A helical surface studded with acidic side chains asks two things of a binder: it must answer the negative charge, and it must still find enough greasy or aromatic surface to bury. That is the problem posed by this site on a stress responsive alpha/beta barrel protein from Sphingobacteriaceae, where aspartates and glutamates surround a smaller patch of histidine, isoleucine and a loop tryptophan. The binder was an antibody Fv. All the structures and binding outcomes here were estimated by computer, the outcomes from predicted interface scores, and nothing has been measured.

Target sequence: MNKELLHSVLFWLDPALPAEEVENFKGFFEELEKIPTVKKLQFGRAASTGERAVVDNSFTYSMVATFASLEDHDSYQEDDLHHRAIEKYSKYWTKVVVHDMLVI

Starting antibody: VH: QVQLQQSGPGLVKPSQTLSLTCGISGDSVSTRGRRWNWLRQSPSRGLEWLGRTFYSSSWKNDYAVSMKSRITINPDTSRNQFSLQLNSVTPEDTAVYYCARGHPGGPFEFLAPIDVWGRGTLVTVSS VL: QSVLTQPPSASGTPGQRVTISCSGSSSSVNLKFVNWYQQVPGKPPKLLIYYKNERASGVSDRFSGSKSGTSASLAISGLQSEDEADYYCEAWHFSRKQFVFGGGTKLTVL

Here is the predicted structure of the unmutated complex.
Amino acid sequence: MNKELLHSVLFWLDPALPAEEVENFKGFFEELEKIPTVKKLQFGRAASTGERAVVDNSFTYSMVATFASLEDHDSYQEDDLHHRAIEKYSKYWTKVVVHDMLVI
Amino acid sequence: QVQLQQSGPGLVKPSQTLSLTCGISGDSVSTRGRRWNWLRQSPSRGLEWLGRTFYSSSWKNDYAVSMKSRITINPDTSRNQFSLQLNSVTPEDTAVYYCARGHPGGPFEFLAPIDVWGRGTLVTVSS
Amino acid sequence: QSVLTQPPSASGTPGQRVTISCSGSSSSVNLKFVNWYQQVPGKPPKLLIYYKNERASGVSDRFSGSKSGTSASLAISGLQSEDEADYYCEAWHFSRKQFVFGGGTKLTVL
């Protein structure tokens, strides 16, 4: 009945961050995946798939979270863990791009 | 265009309840992503955010810590309005009160900047 | 003490560039998310800048925002007499789950 929602996010971190701080940013995704309505969460670095006009590999991290419904996505956005994770980790990034997809 | 129309009494006696209503045209109080705020402004305290109501799978509120014990903000979906009730007022609550819309501009809905403001209503608390 | 601190006044002459600062005193405030409002006397505030450096719809590109450390700045280039107003910064206080405002800066155009 409800269509799944994929919440796709690209993060650009502050280029002045030391490498260990860039690695520490993984903690953000580790906190987010604890949120009860997150069905699945995957994250990683930009892949070396080559430079083409349609490829944007300039991001530092990408995340995809799967929700069983729009309501589960809303619950995730309002969860106290989400709010605390943003408080702790939002200092790391300079840019974020979000694409939300209803799976057909 | 989105417009906010405030109504309510401009004079309230100490210890009574301050009650204001904000009508919305050009938008819906129940629209996802919107935040419906009340603020006030006085010469002594400047601009103060009081709280908000919003719909995200259910109706929710955020209230300023200093106001939590006295404030209620409620939507009225049938009239496309939202209200402010502030209990046990004192002369320190004298201010211009604003209702205002927050609309997401950045990556997080809770950070929605306040993009549409009502005209303001002066409420005087006096005997 | 105030969570967000602004100078109480600023001034400039037409055509100049003016900068208004906003300093955060709490670790629960991240000025990456600062909003800026203009208030002309007798009118409600008007959103100028949100999320540090994004201009609201219809706002002149003479207005710009930036952040350095625990301080945010609103810059007004090509100053005009119409820019004479009060300017407020605002940020989300994470631990209190509320917006907080600076005390405002009265800009005079000389």

Numbering runs sequentially along each chain. In the starting model, HC Arg32 and HC Arg35 formed salt bridges with target Asp74 and Glu78, and LC Lys97 paired with Asp80. HC Phe108, HC Phe110 and LC Phe94 covered His82, His83, Ile86, Glu87 and Trp93. Each candidate below was built on the parent, meaning the best design up to that point.

The first candidate combined HC Ser56→Thr + LC Lys32→Leu. Ser56, in CDR-H2, packed against target Glu78; Lys32, in CDR-L1, used its side chain to hydrogen-bond the backbone of Ser90 and Trp93. Predicted affinity stayed level, and the parent was kept. Thr56 added a hydrogen bond to Glu78, while Leu32 could only pack on Trp93. Polar contact gained in one place and lost in another may have roughly cancelled.

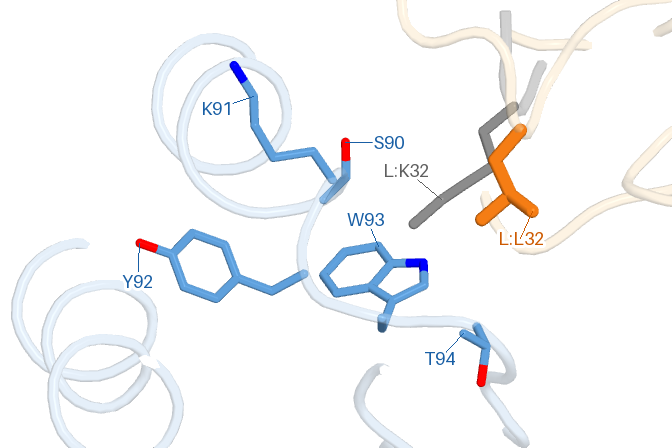
Close-up of LC Lys32→Leu, old side chain gray, new one orange, and target residues Ser90, Lys91, Tyr92, Trp93 and Thr94 blue. The close-ups each come from a single predicted structure, whose polar contacts are dashed; the discussion ignores those that don't recur across predictions.

Next came two neighbors in CDR-L3, LC Trp92→Tyr + LC His93→Asp. Trp92 hydrogen-bonded target His83, whereas His93 had no lasting contact. Predicted affinity was essentially unchanged, so neither swap was carried forward. Tyr92 made only slight contact with His83, and Asp93 still touched nothing, which suggests that the original hydrogen bond contributed little.

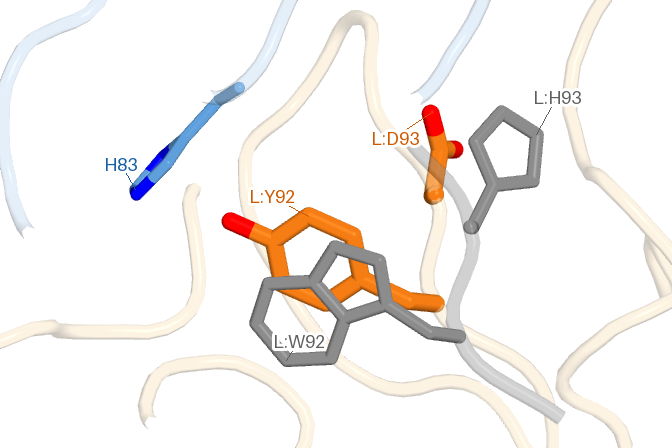
Close-up of LC Trp92→Tyr and LC His93→Asp, with target residue His83.

The third candidate paired HC Ser56→Tyr with HC Phe110→Leu. Ser56 lay against Glu78, and Phe110, in CDR-H3, covered His83 and Ile86. Predicted affinity fell steeply, and the parent stood. The model gave no trustworthy placement for either new side chain, so the contacts cannot divide the blame. A bulky ring at 56 and a lost ring at 110 are both plausible causes.

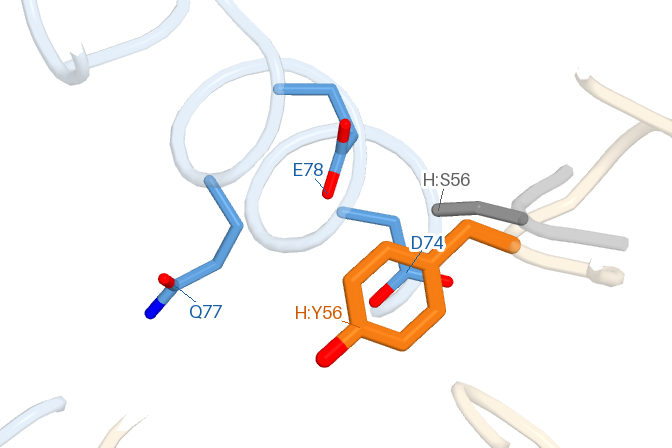
Close-up of HC Ser56→Tyr, with target residues Asp74, Gln77 and Glu78.

HC Arg32→Lys + LC Phe94→Met followed. Arg32, in CDR-H1, packed on Leu70 and formed the salt bridge with Asp74; Phe94, in CDR-L3, lay over His83, Ile86 and Glu87. The predicted affinity of this pair dropped far below the parent's, which remained in place. Again the modelled interface was too uncertain to read. Lysine keeps the positive charge, so the loss of the aromatic ring at 94 is a reasonable suspect, though not an isolated one.

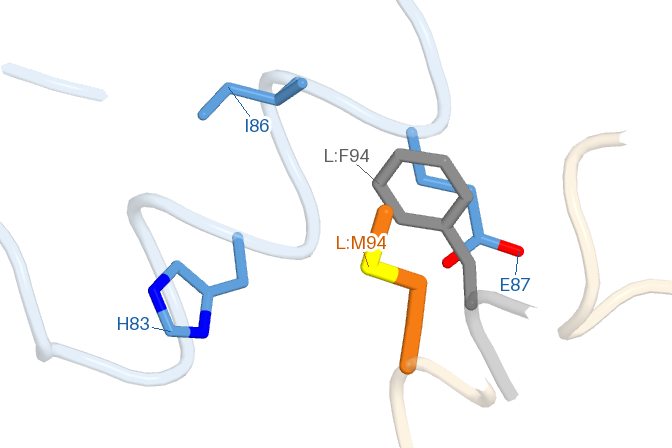
Close-up of LC Phe94→Met, with target residues His83, Ile86 and Glu87.

The fifth candidate carried HC Ser57→Pro + LC Lys32→Gln. Ser57, in CDR-H2, hydrogen-bonded Asp74, and Lys32 held the backbone of Ser90 and Trp93. Predicted affinity rose, and both swaps entered the parent. Pro57 now packed on Glu71 and Asp74, while Gln32 kept the hydrogen bond to the Trp93 backbone. The broader packing at 57 may have helped, but the two swaps were not tested apart.

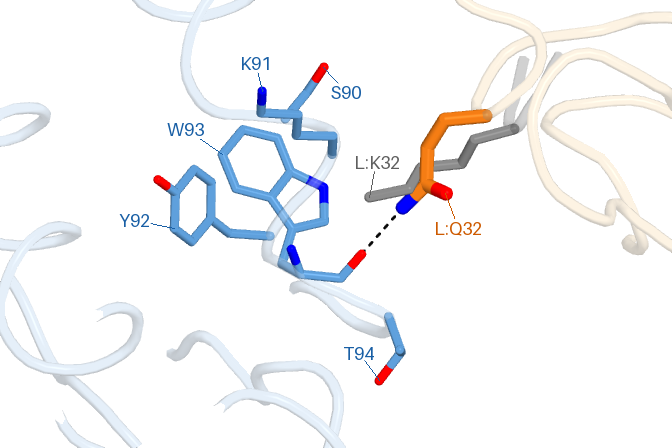
Close-up of LC Lys32→Gln, with target residues Ser90, Lys91, Tyr92, Trp93 and Thr94.

A single swap came next, HC Ser56→Asp. In the new parent, Ser56 made only light contact with Asp74 and Glu78. Predicted affinity fell sharply, and serine was retained. Asp56 packed on Asp74 but set its negative charge close to both target acids. Repulsion between like charges is the likely reason, and here no second swap clouds the reading.

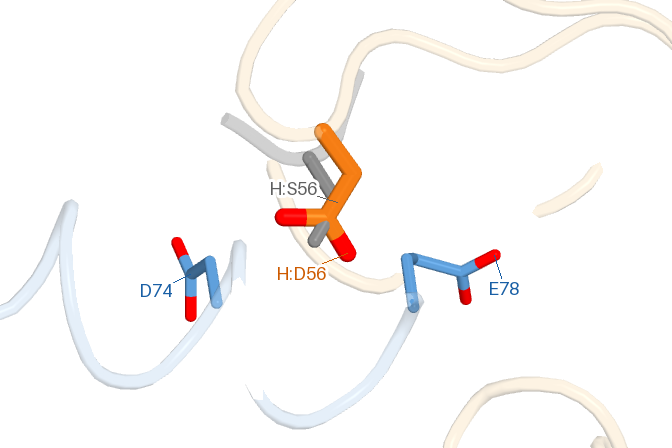
Close-up of HC Ser56→Asp, with target residues Asp74 and Glu78.

HC Phe110→Ala + LC Phe33→Ile then altered two aromatic positions. Phe110 covered His83 and Ile86; Phe33, in CDR-L1, packed on Ile86 and Ser90. Predicted affinity collapsed, and the parent was unchanged. No dependable pose emerged for the new residues. Both swaps removed a ring, and alanine also gave up much of the side chain's bulk, so lost burial around Ile86 probably mattered, in shares that cannot be assigned.

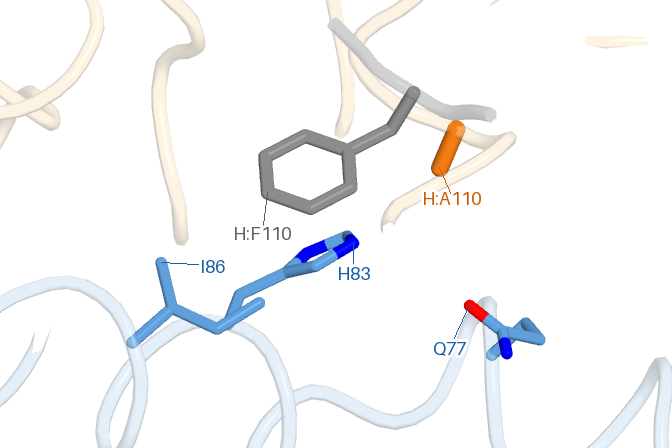
Close-up of HC Phe110→Ala, with target residues Gln77, His83 and Ile86.

LC Ser28→Leu was tested alone. Ser28, in CDR-L1, hydrogen-bonded target Glu87. Predicted affinity did not move appreciably, and the parent kept its serine. Leu28 merely grazed Glu87, since an aliphatic side chain cannot hydrogen-bond an acid. That the loss cost so little implies the bond was a minor one.

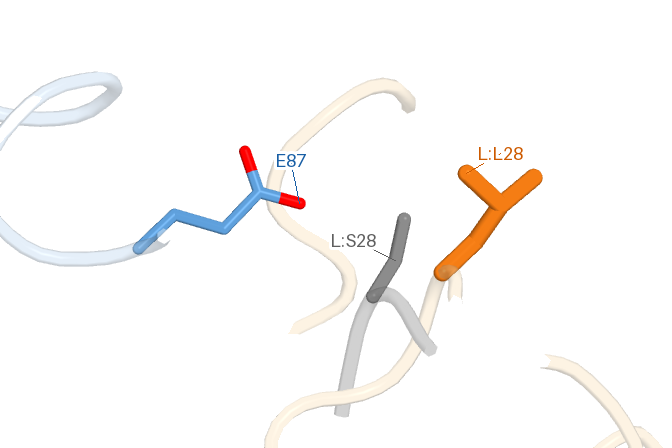
Close-up of LC Ser28→Leu, with target residue Glu87.

HC Arg32→Glu reversed a charge outright. Arg32 still packed on Leu70 and paired with Asp74. Predicted affinity held about even, and arginine stayed in the parent. Glu32 sat near Asp74 with the same charge, which ought to be unfavorable. In the same model, LC Gln32 packed on Lys91 and LC Lys52 hydrogen-bonded the backbone of Ser90 and Trp93; these gains may have offset the repulsion.

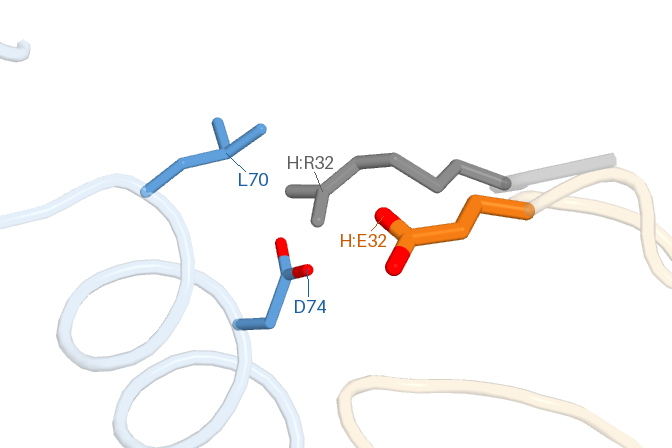
Close-up of HC Arg32→Glu, with target residues Leu70 and Asp74.

The tenth candidate joined HC Gly106→Ser + LC Asn30→Ser. Gly106, in CDR-H3, had no steady contact with the target; Asn30, in CDR-L1, hydrogen-bonded Ser90. Predicted affinity improved, and both serines were carried forward. Neither made a lasting contact of its own. Instead, LC Gln32 reached Lys91, and LC Lys52 bonded the backbone of Ser90 and Trp93. A shorter residue at 30 may have let its neighbors settle closer, but the separate effects remain unknown.

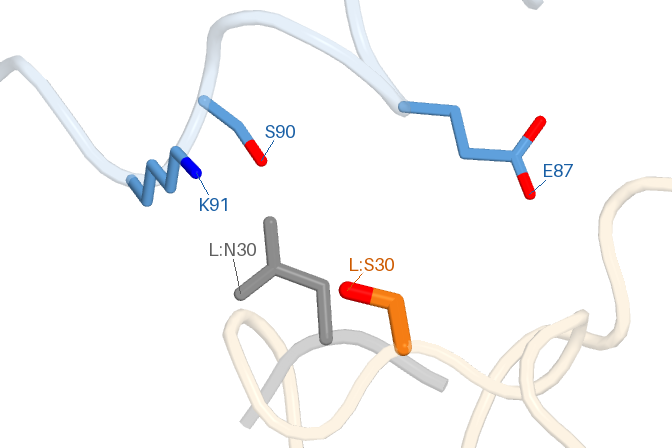
Close-up of LC Asn30→Ser, with target residues Glu87, Ser90 and Lys91.

HC Ser56→Asn + LC Phe33→Tyr came next. Ser56 lightly touched Asp74 and Glu78, and Phe33 packed on Ile86 and Ser90. Predicted affinity fell heavily, leaving the parent as it was. Asn56 actually gained a hydrogen bond to Glu78 and packing on Asp74, while Tyr33 lost its contact with Ile86. The added hydroxyl may suit that greasy spot poorly, although asparagine cannot be cleared.

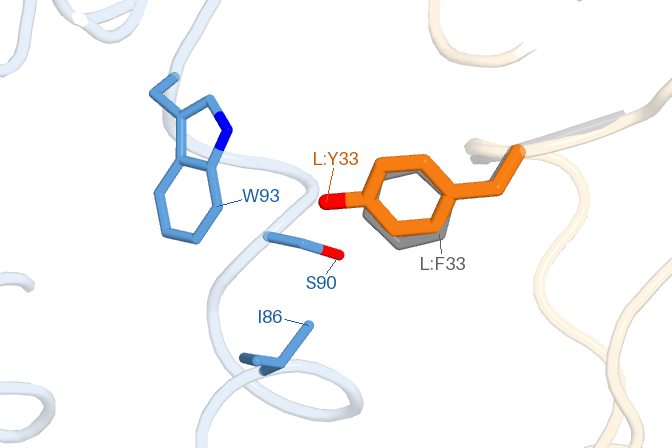
Close-up of LC Phe33→Tyr, with target residues Ile86, Ser90 and Trp93.

LC Ser28→Thr returned to the edge of CDR-L1, where Ser28 now only brushed Glu87. Predicted affinity rose, and threonine joined the parent. Thr28 touched Glu87 just as lightly, and LC Phe94 even lost its packing on Ile86. The contacts do not explain the gain.

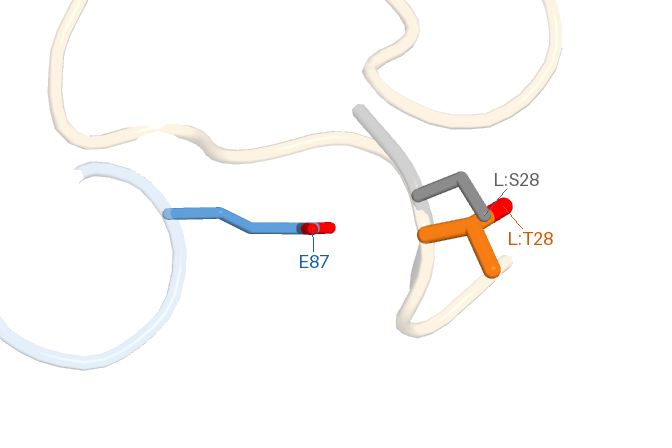
Close-up of LC Ser28→Thr, with target residue Glu87.

Then came HC Ile114→Met + LC Phe94→Tyr. Ile114, in CDR-H3, had no steady target contact, and Phe94 packed on His83 and Glu87. Predicted affinity climbed again, and both swaps were kept. Tyr94 preserved the packing on His83 and Glu87, and HC Ser56 gained a hydrogen bond to Glu78. A ring with a polar hydroxyl plausibly suits a histidine beside an acid, but Met114 may have contributed indirectly.

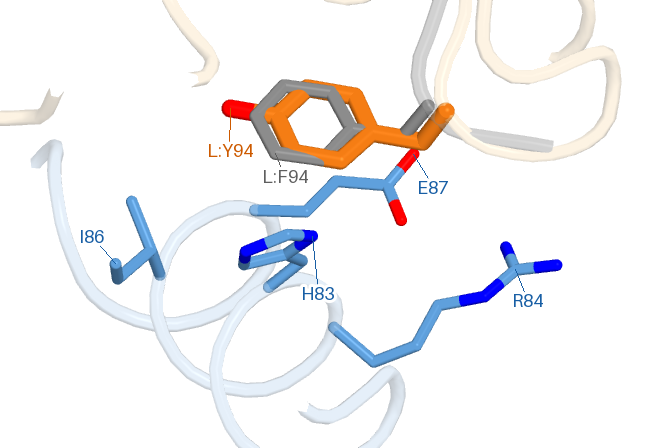
Close-up of LC Phe94→Tyr, with target residues His83, Arg84, Ile86 and Glu87.

HC Phe110→Gly stripped one position bare. Phe110 packed on His83 and Ile86. Predicted affinity plunged, and phenylalanine stayed. Gly110 had no steady contact, and HC Phe108's new packing on His82 did not make up for it. With no other swap present, the lost aromatic surface is the likely cause.

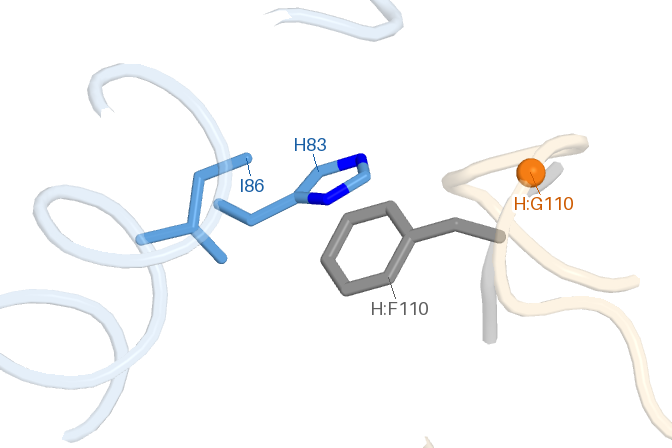
Close-up of HC Phe110→Gly, with target residues His83 and Ile86.

HC Ser56→Thr + LC Tyr94→Pro was tried on the same parent. Ser56 hydrogen-bonded and packed on Glu78; Tyr94 covered His83 and Glu87. Predicted affinity fell far below the parent's, which was retained. Thr56 kept only its packing, and Pro94 touched Glu87 but no longer His83. Losing the ring at 94 probably hurt, though the threonine swap came with it.

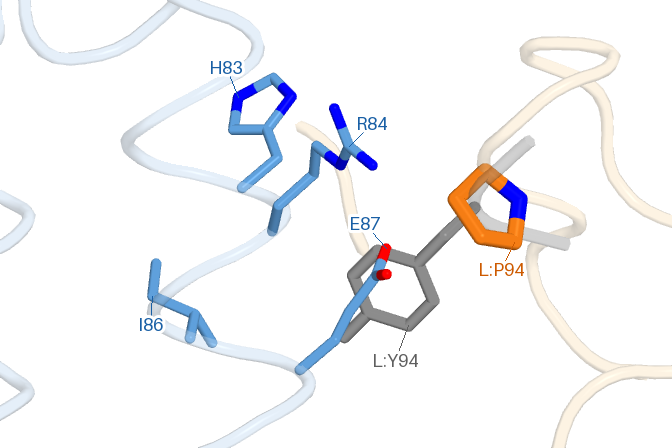
Close-up of LC Tyr94→Pro, with target residues His83, Arg84, Ile86 and Glu87.

The best design was therefore the parent that emerged from HC Ile114→Met + LC Phe94→Tyr. It also carries HC Ser57→Pro, HC Gly106→Ser, LC Ser28→Thr, LC Asn30→Ser and LC Lys32→Gln, and its predicted affinity is far above that of the starting antibody.

Final antibody: VH: QVQLQQSGPGLVKPSQTLSLTCGISGDSVSTRGRRWNWLRQSPSRGLEWLGRTFYSPSWKNDYAVSMKSRITINPDTSRNQFSLQLNSVTPEDTAVYYCARGHPGSPFEFLAPMDVWGRGTLVTVSS VL: QSVLTQPPSASGTPGQRVTISCSGSSSTVSLQFVNWYQQVPGKPPKLLIYYKNERASGVSDRFSGSKSGTSASLAISGLQSEDEADYYCEAWHYSRKQFVFGGGTKLTVL

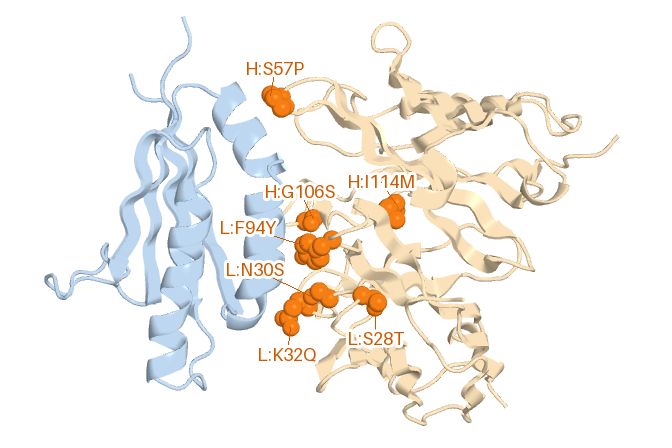
The whole final complex, target pale blue and binder pale orange, with the side chains that differ from the start as orange spheres.

What the predictions favor at this site is an aromatic core framed by polar and positively charged residues. HC Phe110 is the clearest anchor: glycine alone ruined predicted binding, and leucine and alanine failed in company. LC 94 seems to want a ring, either phenylalanine or tyrosine, over His83 and Glu87; methionine and proline both appeared in poor pairs. LC Phe33 is best left alone, with the caution that isoleucine and tyrosine were never tested singly.

HC 56 favors a small, uncharged side chain beside Asp74 and Glu78. Serine served throughout, aspartate was clearly harmful, and the evidence on threonine, asparagine and tyrosine is mixed with other swaps. Proline at HC 57 and glutamine at LC 32 are supported as a pair. HC Arg35 and LC Lys97 answer Glu78 and Asp80 and were never challenged, while HC Arg32 looks less critical than its salt bridge suggests, since glutamate was tolerated there. Above all, avoid trimming the aromatic core or adding negative charge at HC 56.